The target is single-stranded DNA-binding protein 2.

Target sequence: MYNKVIMIGRLTAKPEMVKTPTDKSVTRATVAVNRRFKGSNGEREADFINVVMWGRLAETLASYGTKGSLISIDGELRTRKYEKDGQTHYITEVLASSFQLLESRAQRAMRENNVSGDLSDLVLEEEELPF

Starting binder sequence: DNGIKMKYKSKEEGLRILREVAEEIKKVSPDAYKGLMSQIEFAKKAEDPEAGMEMVLLSIFMFALDLKREGNLKGMEFVLDTIREKIEEEQ

Modelled complex:
């Protein structure tokens, strides 16, 4: 059987983690993956993909991942179900087997603030050109 | 992956442990209990019951994350303590 997901996108928020007192950990994140084409309003659309992971992967992403982090995910689709108000609901998620953060945390933070030029100016107070 | 494995002596023991956890979770959420019991019975009948049981355990952790997101930190801690007590300490 084969079930494989490979994607690159950006974290929509700080990853959420829980762990037991004896350190079994799970982290959840949502990855925005841009579509190839802009929508009817001229803006780029994205798919929002739920990702979960265990153990060391979970702890690493929770420690180093932030809103807007550029990330590659390798994993597989998994479904789980839950009951709400007497109805069965199915959720499809990516269970990650690996990931890679593709930017430094500092670079990601600068980009998200939409002030990359301003941050360059601040750095330049003590360094030479160009910005 | 070594950080994720449940250890149990048999499939039947693993299923029993997961059912015990679901019974404790019923105290926090009858809906979560119903979903977990359905998943446990599916895992029992699955071609790969060990993978099914791992998915049940993942669902239990995801419920704890849902409680955290909702601000129910006492419920979250109860679920995580139940995992520790039933899965990590009683194998």
């Amino acid at each position: 059987m084969y079930n494989k997901v490979i994607m690159i996108g950006r974290l929509t928020a700080k990853p959420e983690m829980v762990k037991t007192p004896t350190d079994k950990s799970v982290t959840r994140a949502t990855v925005a993956v841009n579509r190839r084409f802009k929508g009817s309003n001229g803006e780029r659309e994205a798919d929002f993909i739920n990702v979960v992971m265990w153990g060391r992967l979970a702890e690493t992403l929770a420690s180093y991942g932030t809103k807007g982090s550029l990330i590659s995910i390798d994993g597989e689709l998994r479904t789980r179900k839950y009951e709400k108000d007497g109805q069965t609901h199915y959720i499809t998620e990516v269970l990650a087997s690996s990931f890679q953060l593709l930017e430094s945390r500092a670079q990601r933070a600068m980009r998200e603030n939409n002030v990359s030029g301003d941050l360059s100016d601040l750095v330049l107070e003590e360094e030479e050109l160009p910005f | 992956d070594n950080g994720i494995k449940m250890k149990y002596k048999s499939k039947e023991e693993g299923l029993r442990i997961l059912r015990e956890v679901a019974e404790e979770i019923k105290k926090v959420s009858p809906d979560a209990y119903k979903g977990l019991m359905s998943q446990i019975e599916f895992a029992k009948k699955a071609e790969d019951p060990e993978a099914g049981m791992e998915m049940v355990l993942l669902s239990i952790f995801m419920f704890a994350l849902d409680l955290k997101r909702e601000g129910n930190l006492k419920g979250m801690e109860f679920v995580l303590d139940t995992i520790r007590e039933k899965i990590e300490e009683e194998q």

All structures and all shifts in binding described here come from computation, not from experiment.

The first design makes the replacement Arg69→Trp in the binder, and predicted affinity falls sharply. Arg69, on helix 3, forms a salt bridge with the target's Glu16, despite lying near the target's like-charged Arg28. With tryptophan, the binder cannot be placed reliably. Lost charge pairing and added bulk are both plausible causes. The starting sequence remains the template, the best design so far, on which each replacement is made.

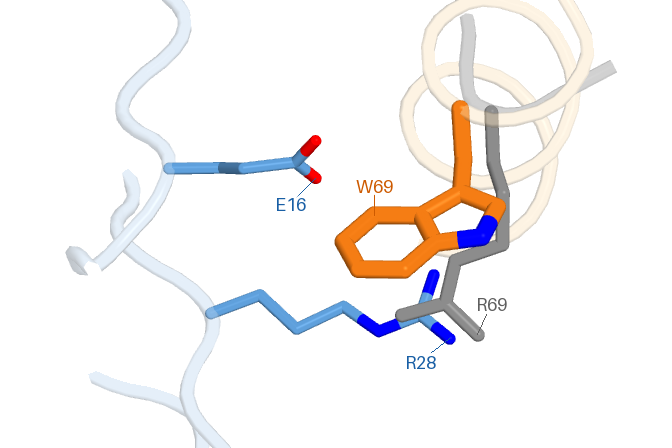
Arg69→Trp beside target Glu16 and Arg28, with the old side chain in gray, the new one in orange and target residues in blue. Each close-up shows one of several predicted models, with close polar atoms joined by dashes; a bond that most other predictions lack is treated as absent in the text.

With Lys5→His, predicted binding is essentially unchanged. This position lies in a binder loop, and neither side chain keeps up a contact with the target, so there is probably little to gain or lose. The template keeps its lysine.

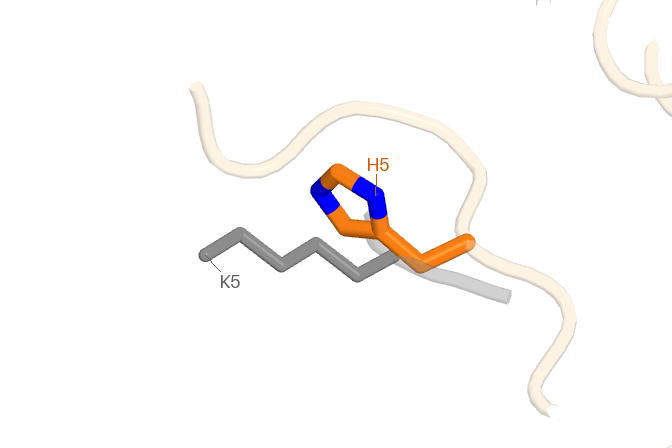
Lys5→His, with no target residue near enough to be drawn.

Leu80→Ser makes predicted binding much weaker. From helix 4, the leucine rests against Val18, Lys19 and Thr20 on a target strand, whereas the serine design has no dependable bound arrangement. A small, polar side chain probably cannot cover the surface that leucine shields from water.

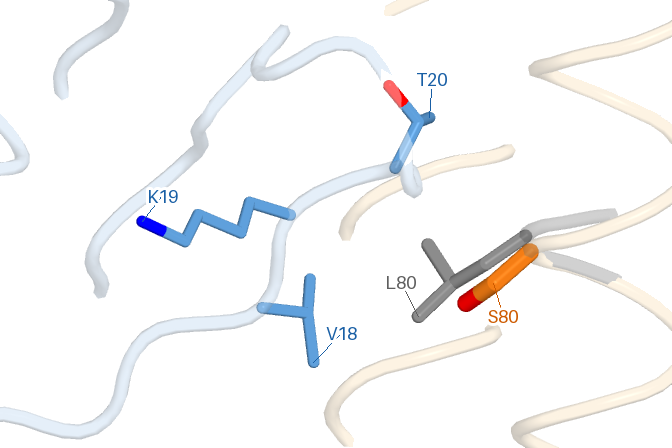
Leu80→Ser with target Val18, Lys19 and Thr20, the variant overlaid on the earlier design's pose.

The next design carries Leu65→Tyr, and predicted affinity drops steeply. Leu65, on helix 3, nestles among the target's Glu16, Met17, Val18 and Arg28. The modelled complex with tyrosine is too uncertain to read contacts from, but a long, rigid ring ending in a hydroxyl may fit poorly in a space that suits leucine.

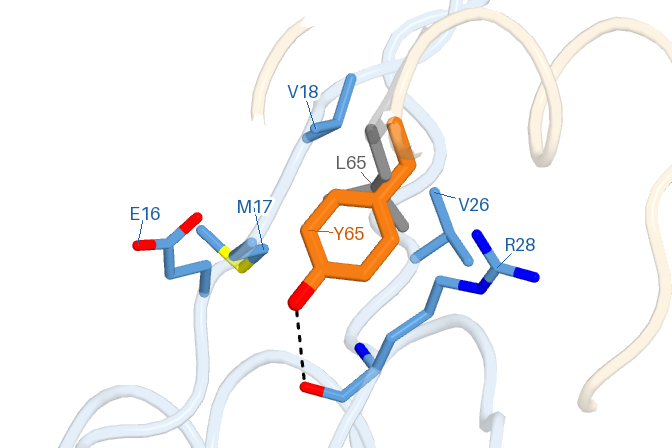
Leu65→Tyr among target Glu16, Met17, Val18, Val26 and Arg28.

Ser59→Gly leaves predicted affinity about where it was. The helix 3 serine only grazes the target's Arg80, and glycine makes no lasting contact. Elsewhere, the binder's Glu88 stops leaning on target Thr20. Neither loss seems to matter much, and with nothing gained, the template keeps Ser59.

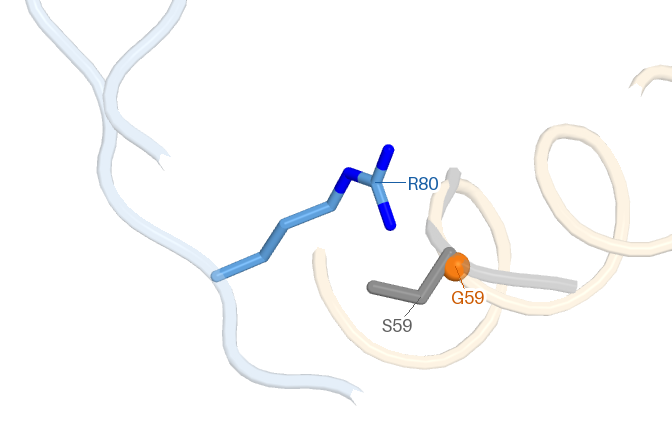
Ser59→Gly near target Arg80.

After Glu88→Arg, predicted binding is weaker. The glutamate, in the loop following helix 4, hydrogen-bonds to the target's Thr20 and Thr22 and lies against Thr20 and Lys24. Arginine holds none of these contacts, and the binder's Leu80 also loses touch with target Lys19. A patch of two hydroxyls and a lysine plausibly suits a carboxylate better than another positive charge.

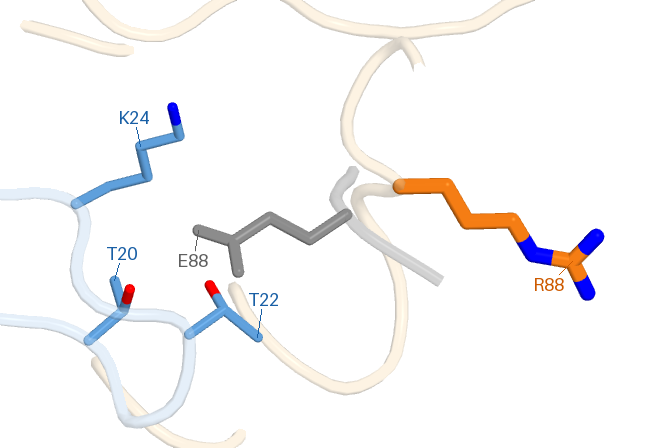
Glu88→Arg with target Thr20, Thr22 and Lys24.

Leu58→Phe brings a large fall in predicted affinity. Leu58 projects from helix 3 onto a hydrophobic patch formed by the target's Val26, Val52 and Trp54. Phenylalanine is also hydrophobic, yet the design yields no trustworthy complex. Shape is the likely problem, since a flat ring needs different room from a branched aliphatic chain.

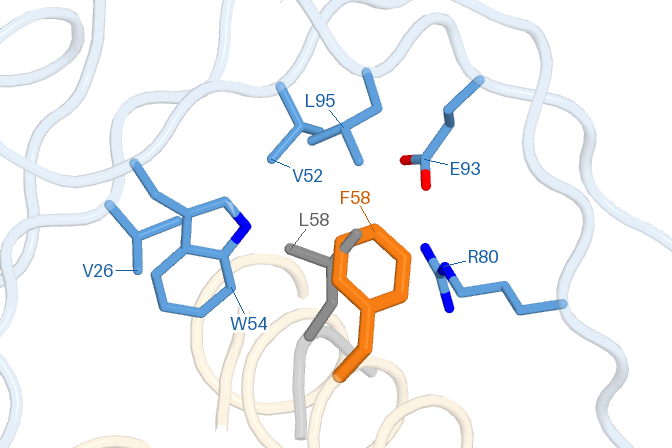
Leu58→Phe among target Val26, Val52, Trp54, Arg80, Glu93 and Leu95.

With Arg84→Asp, predicted affinity rises. The helix 4 arginine simply rests on the target's loop residues Pro21 and Thr22. Aspartate sits against target Thr20 and Thr22, hydrogen-bonds to both and to the Thr22 backbone, and forms a salt bridge with Lys24. A short acidic side chain appears well matched to this cluster of hydrogen-bond donors.

Other binder residues adjust: Met62 trades target Arg28 for Val26, Asp31 parts from target Lys84, and Glu88 gives up its hydrogen bond to target Thr20. This design becomes the template.

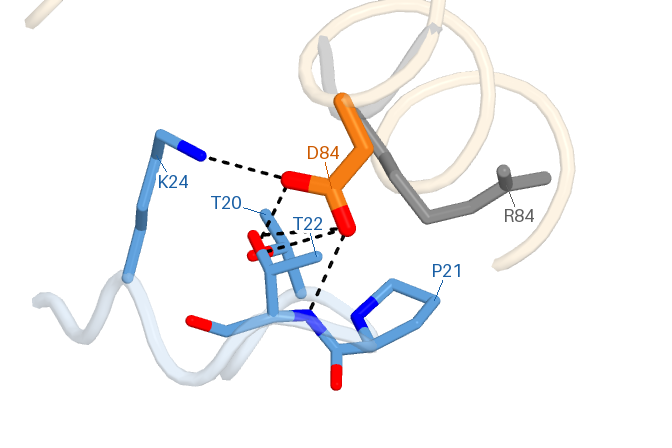
Arg84→Asp with target Thr20, Pro21, Thr22 and Lys24.

Lys68→Tyr weakens predicted binding greatly. The lysine, on helix 3, donates a hydrogen bond to the backbone of the target's Met17. Tyrosine finds no stable partner, and the binder's Met62 loses contact with target Val52. Lysine's flexible chain can presumably reach a backbone carbonyl that a stiff ring cannot.

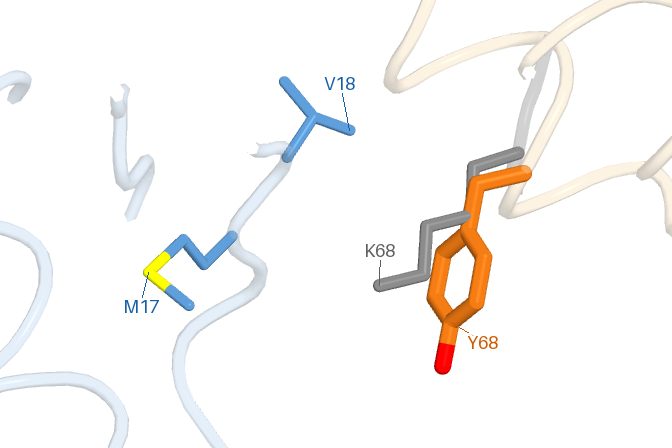
Lys68→Tyr beside target Met17 and Val18.

In the design with Leu80→Tyr, predicted affinity falls a long way. Leucine's fit against target Val18, Lys19 and Thr20 again gives way to a complex too uncertain to interpret. Taken with the serine result, this suggests that the position needs a medium-sized nonpolar side chain, serine being too small and tyrosine too large.

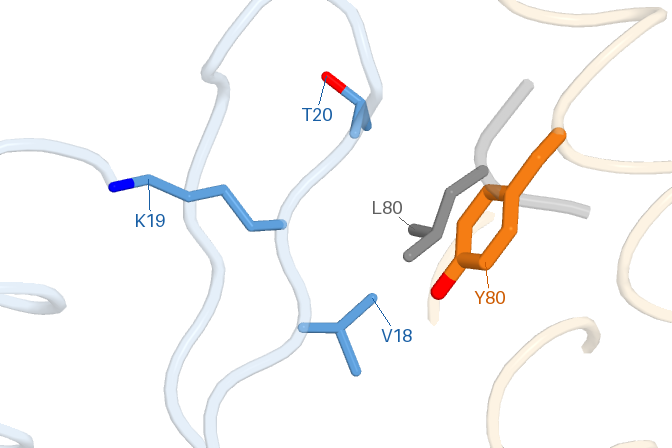
Leu80→Tyr with target Val18, Lys19 and Thr20.

Leu65→Phe gives weaker predicted binding. The ring keeps leucine's contacts with target Glu16, Met17, Val18 and Arg28 and extends to Val26 and Thr27. The binder's Asp31 also gains contact with target Lys84 and a hydrogen bond to the Asp85 backbone, but the binder's Met76 comes away from target Val18. Touching more residues need not mean fitting better: the ring may disturb the packing around it.

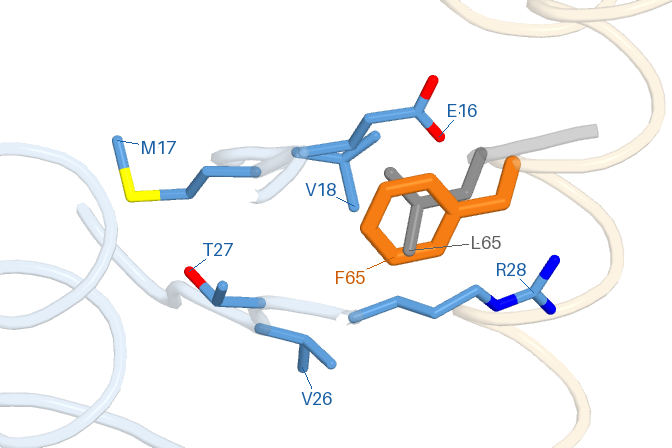
Leu65→Phe among target Glu16, Met17, Val18, Val26, Thr27 and Arg28.

Phe42→Asp gives stronger predicted binding. The phenylalanine, on helix 2, has no persistent contact with the target, while aspartate forms a salt bridge with the target's Lys81. The binder's Met62 also shifts from target Val26 back to Arg28. The gain could reflect the new charge pair, or simply a small polar group taking the place of a bulky hydrophobic one. Asp42 joins Asp84 in the template.

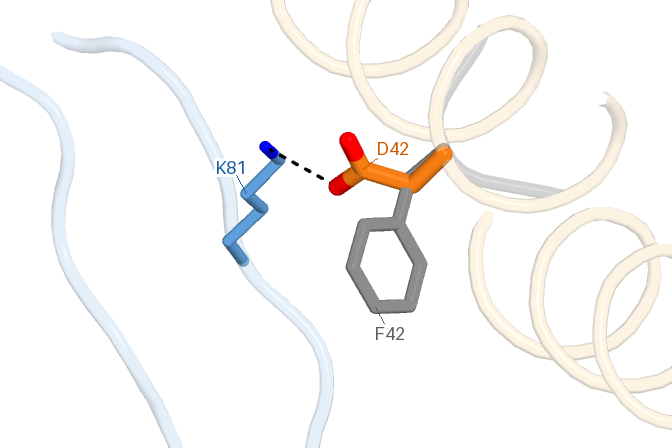
Phe42→Asp beside target Lys81.

With Leu65→Pro, predicted affinity falls heavily. Proline still touches target Val18 and Arg28 but no longer reaches Glu16 or Met17. The binder also loses the hydrogen bond from Lys68 to target Met17, and the contacts of Met76 with target Val18 and Asp31 with target Glu83, while its Asn2 meets target Ser97. Proline lacks the backbone hydrogen that helices rely on, so it may distort helix 3 as well as underfill the site.

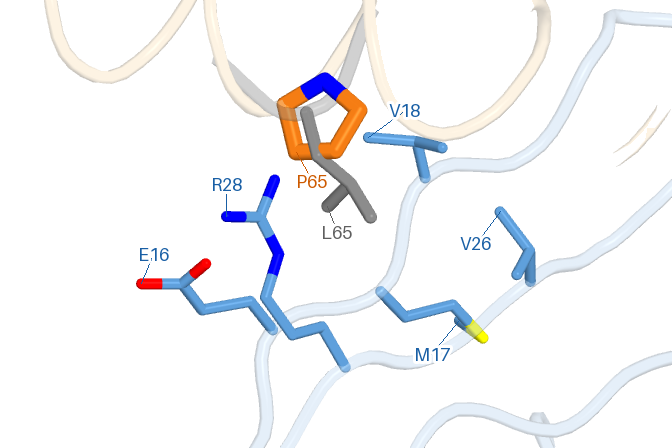
Leu65→Pro among target Glu16, Met17, Val18, Val26 and Arg28.

The next design carries Phe61→Ile, and predicted binding is far weaker. From helix 3, the phenylalanine spans the target's Thr20, Lys24, Val26 and Trp54, whereas isoleucine reaches only Val26 and Trp54. The binder's Leu57 leaves target Trp54, and its Asp84 and Glu88 lose salt bridges to target Lys24, although its Glu89 now touches that lysine. The broad ring probably both fills this space and steadies the neighboring contacts.

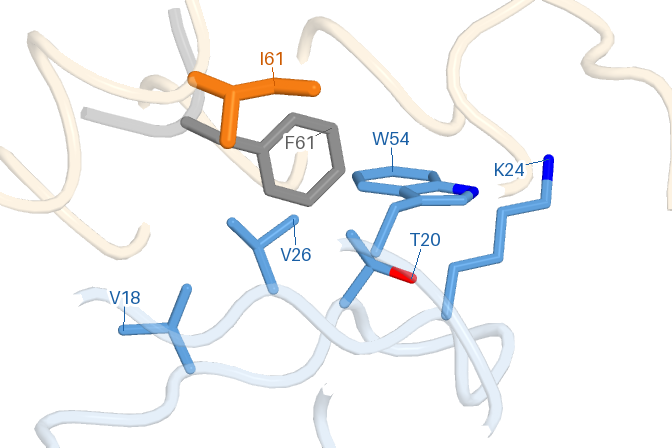
Phe61→Ile with target Val18, Thr20, Lys24, Val26 and Trp54.

Asp42→Asn makes no appreciable difference to predicted affinity. The salt bridge to target Lys81 dwindles to a faint contact. Meanwhile, the binder's Leu58 picks up target Val26, and its Glu88 loses the salt bridge to target Lys24. Because a neutral amide does about as well, the earlier gain here may owe more to replacing phenylalanine with a small polar residue than to charge. The template retains Asp42.

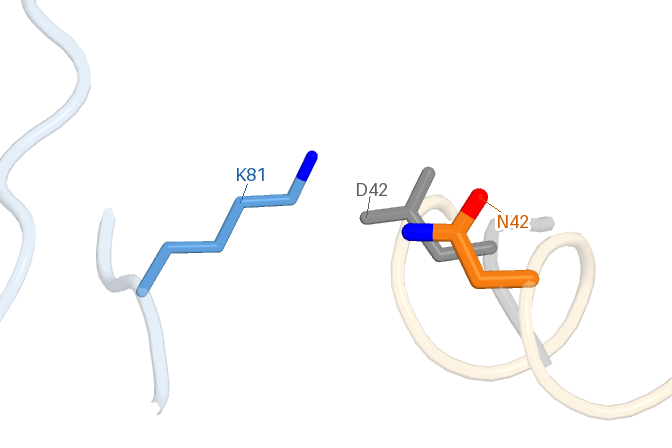
Asp42→Asn beside target Lys81.

With Ser38→Glu, predicted binding holds steady. The helix 2 serine hydrogen-bonds to the target's Lys81, while glutamate gives up that bond and sits near the target's like-charged Glu83. The binder's Leu58 again gains contact with target Val26. The local changes look unfavorable and do not readily explain the neutral result. Ser38 stays in the template.

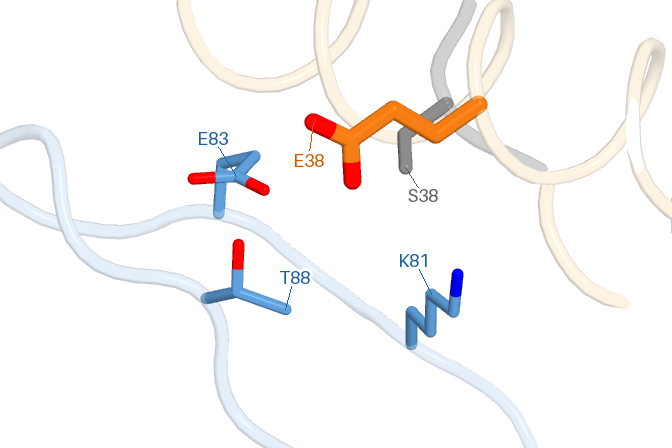
Ser38→Glu with target Lys81, Glu83 and Thr88.

Glu89→Phe raises predicted affinity. The glutamate, in the binder's C-terminal loop, has no regular partner on the target, but phenylalanine lies against target Lys24. The binder's Ile4 gains contact with target Gly55, and its Leu80 with target Lys19, while its Asp84 and Glu88 both lose their salt bridges to Lys24. Lysine has a long hydrocarbon stem, and covering it with a ring may be worth more than charge pairs that compete with water. Phe89 is carried into the template.

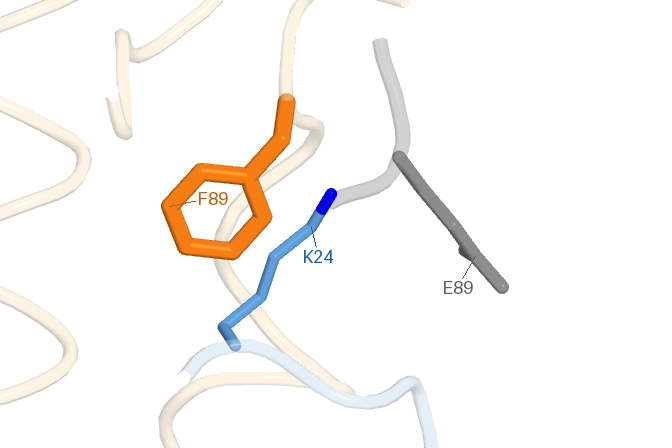
Glu89→Phe beside target Lys24, with the old binder overlaid on the new pose.

After Glu54→Gln, predicted affinity is much the same. Both side chains only brush the target's Trp54 from helix 3, so the charge at this position seems unimportant. The replacement is not kept.

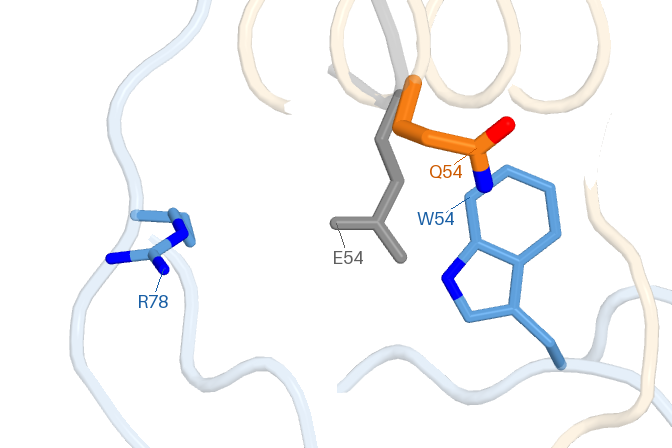
Glu54→Gln near target Trp54 and Arg78.

Asp81→Glu leaves predicted binding about level. Either acid makes just a glancing contact from helix 4 with the target's Pro21, and the extra methylene finds no new partner. The template keeps Asp81.

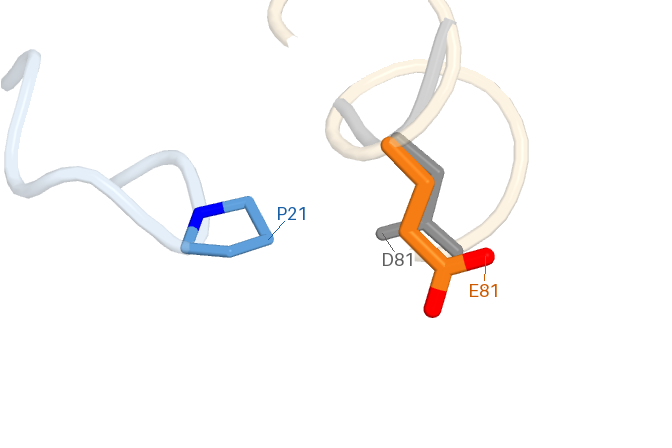
Asp81→Glu near target Pro21.

The best design overall is Phe42→Asp/Arg84→Asp/Glu89→Phe. Its predicted binding is far stronger than that of the starting design, and its interface is modelled with confidence.

Final binder sequence: DNGIKMKYKSKEEGLRILREVAEEIKKVSPDAYKGLMSQIEDAKKAEDPEAGMEMVLLSIFMFALDLKREGNLKGMEFVLDTIDEKIEFEQ

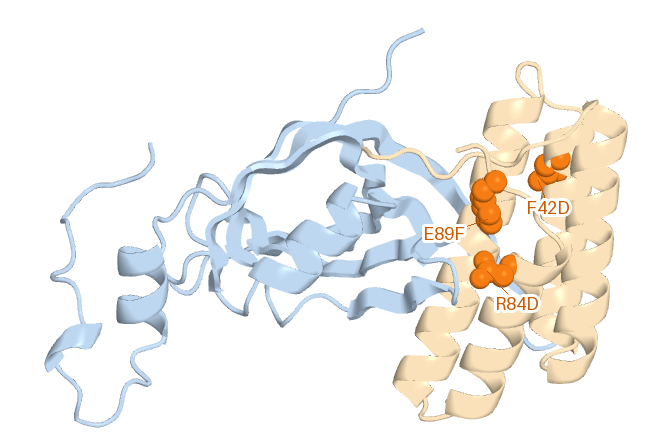
The whole final complex, with the target in pale blue, the binder in pale orange and the side chains of Phe42→Asp/Arg84→Asp/Glu89→Phe as orange spheres.

The predictions favor a binder that lays a closely fitted hydrophobic face across the target's strands. On helix 3, that means leucine at 58 against target Val52 and Trp54, phenylalanine at 61 reaching from target Thr20 to Trp54, and leucine at 65 between target Val18 and Arg28. On helix 4, it means leucine at 80 over target Val18 to Thr20. Beside this core, long basic side chains are preferred to aromatic ones, with the binder's Lys68 bonding to the backbone of target Met17 and its Arg69 pairing with target Glu16.

The predicted gains lie around the rim: aspartate at binder position 84 for the target's Thr20 and Thr22, phenylalanine at 89 against target Lys24, and a small polar residue, aspartate or asparagine, at 42 near target Lys81. Binder positions 5, 38, 54, 59 and 81 each tolerate the one replacement tried. The predictions argue against rings in place of the core leucines, smaller side chains at 61 or 80, proline at 65, and arginine at 84 or 88, near the target's threonines and Lys24.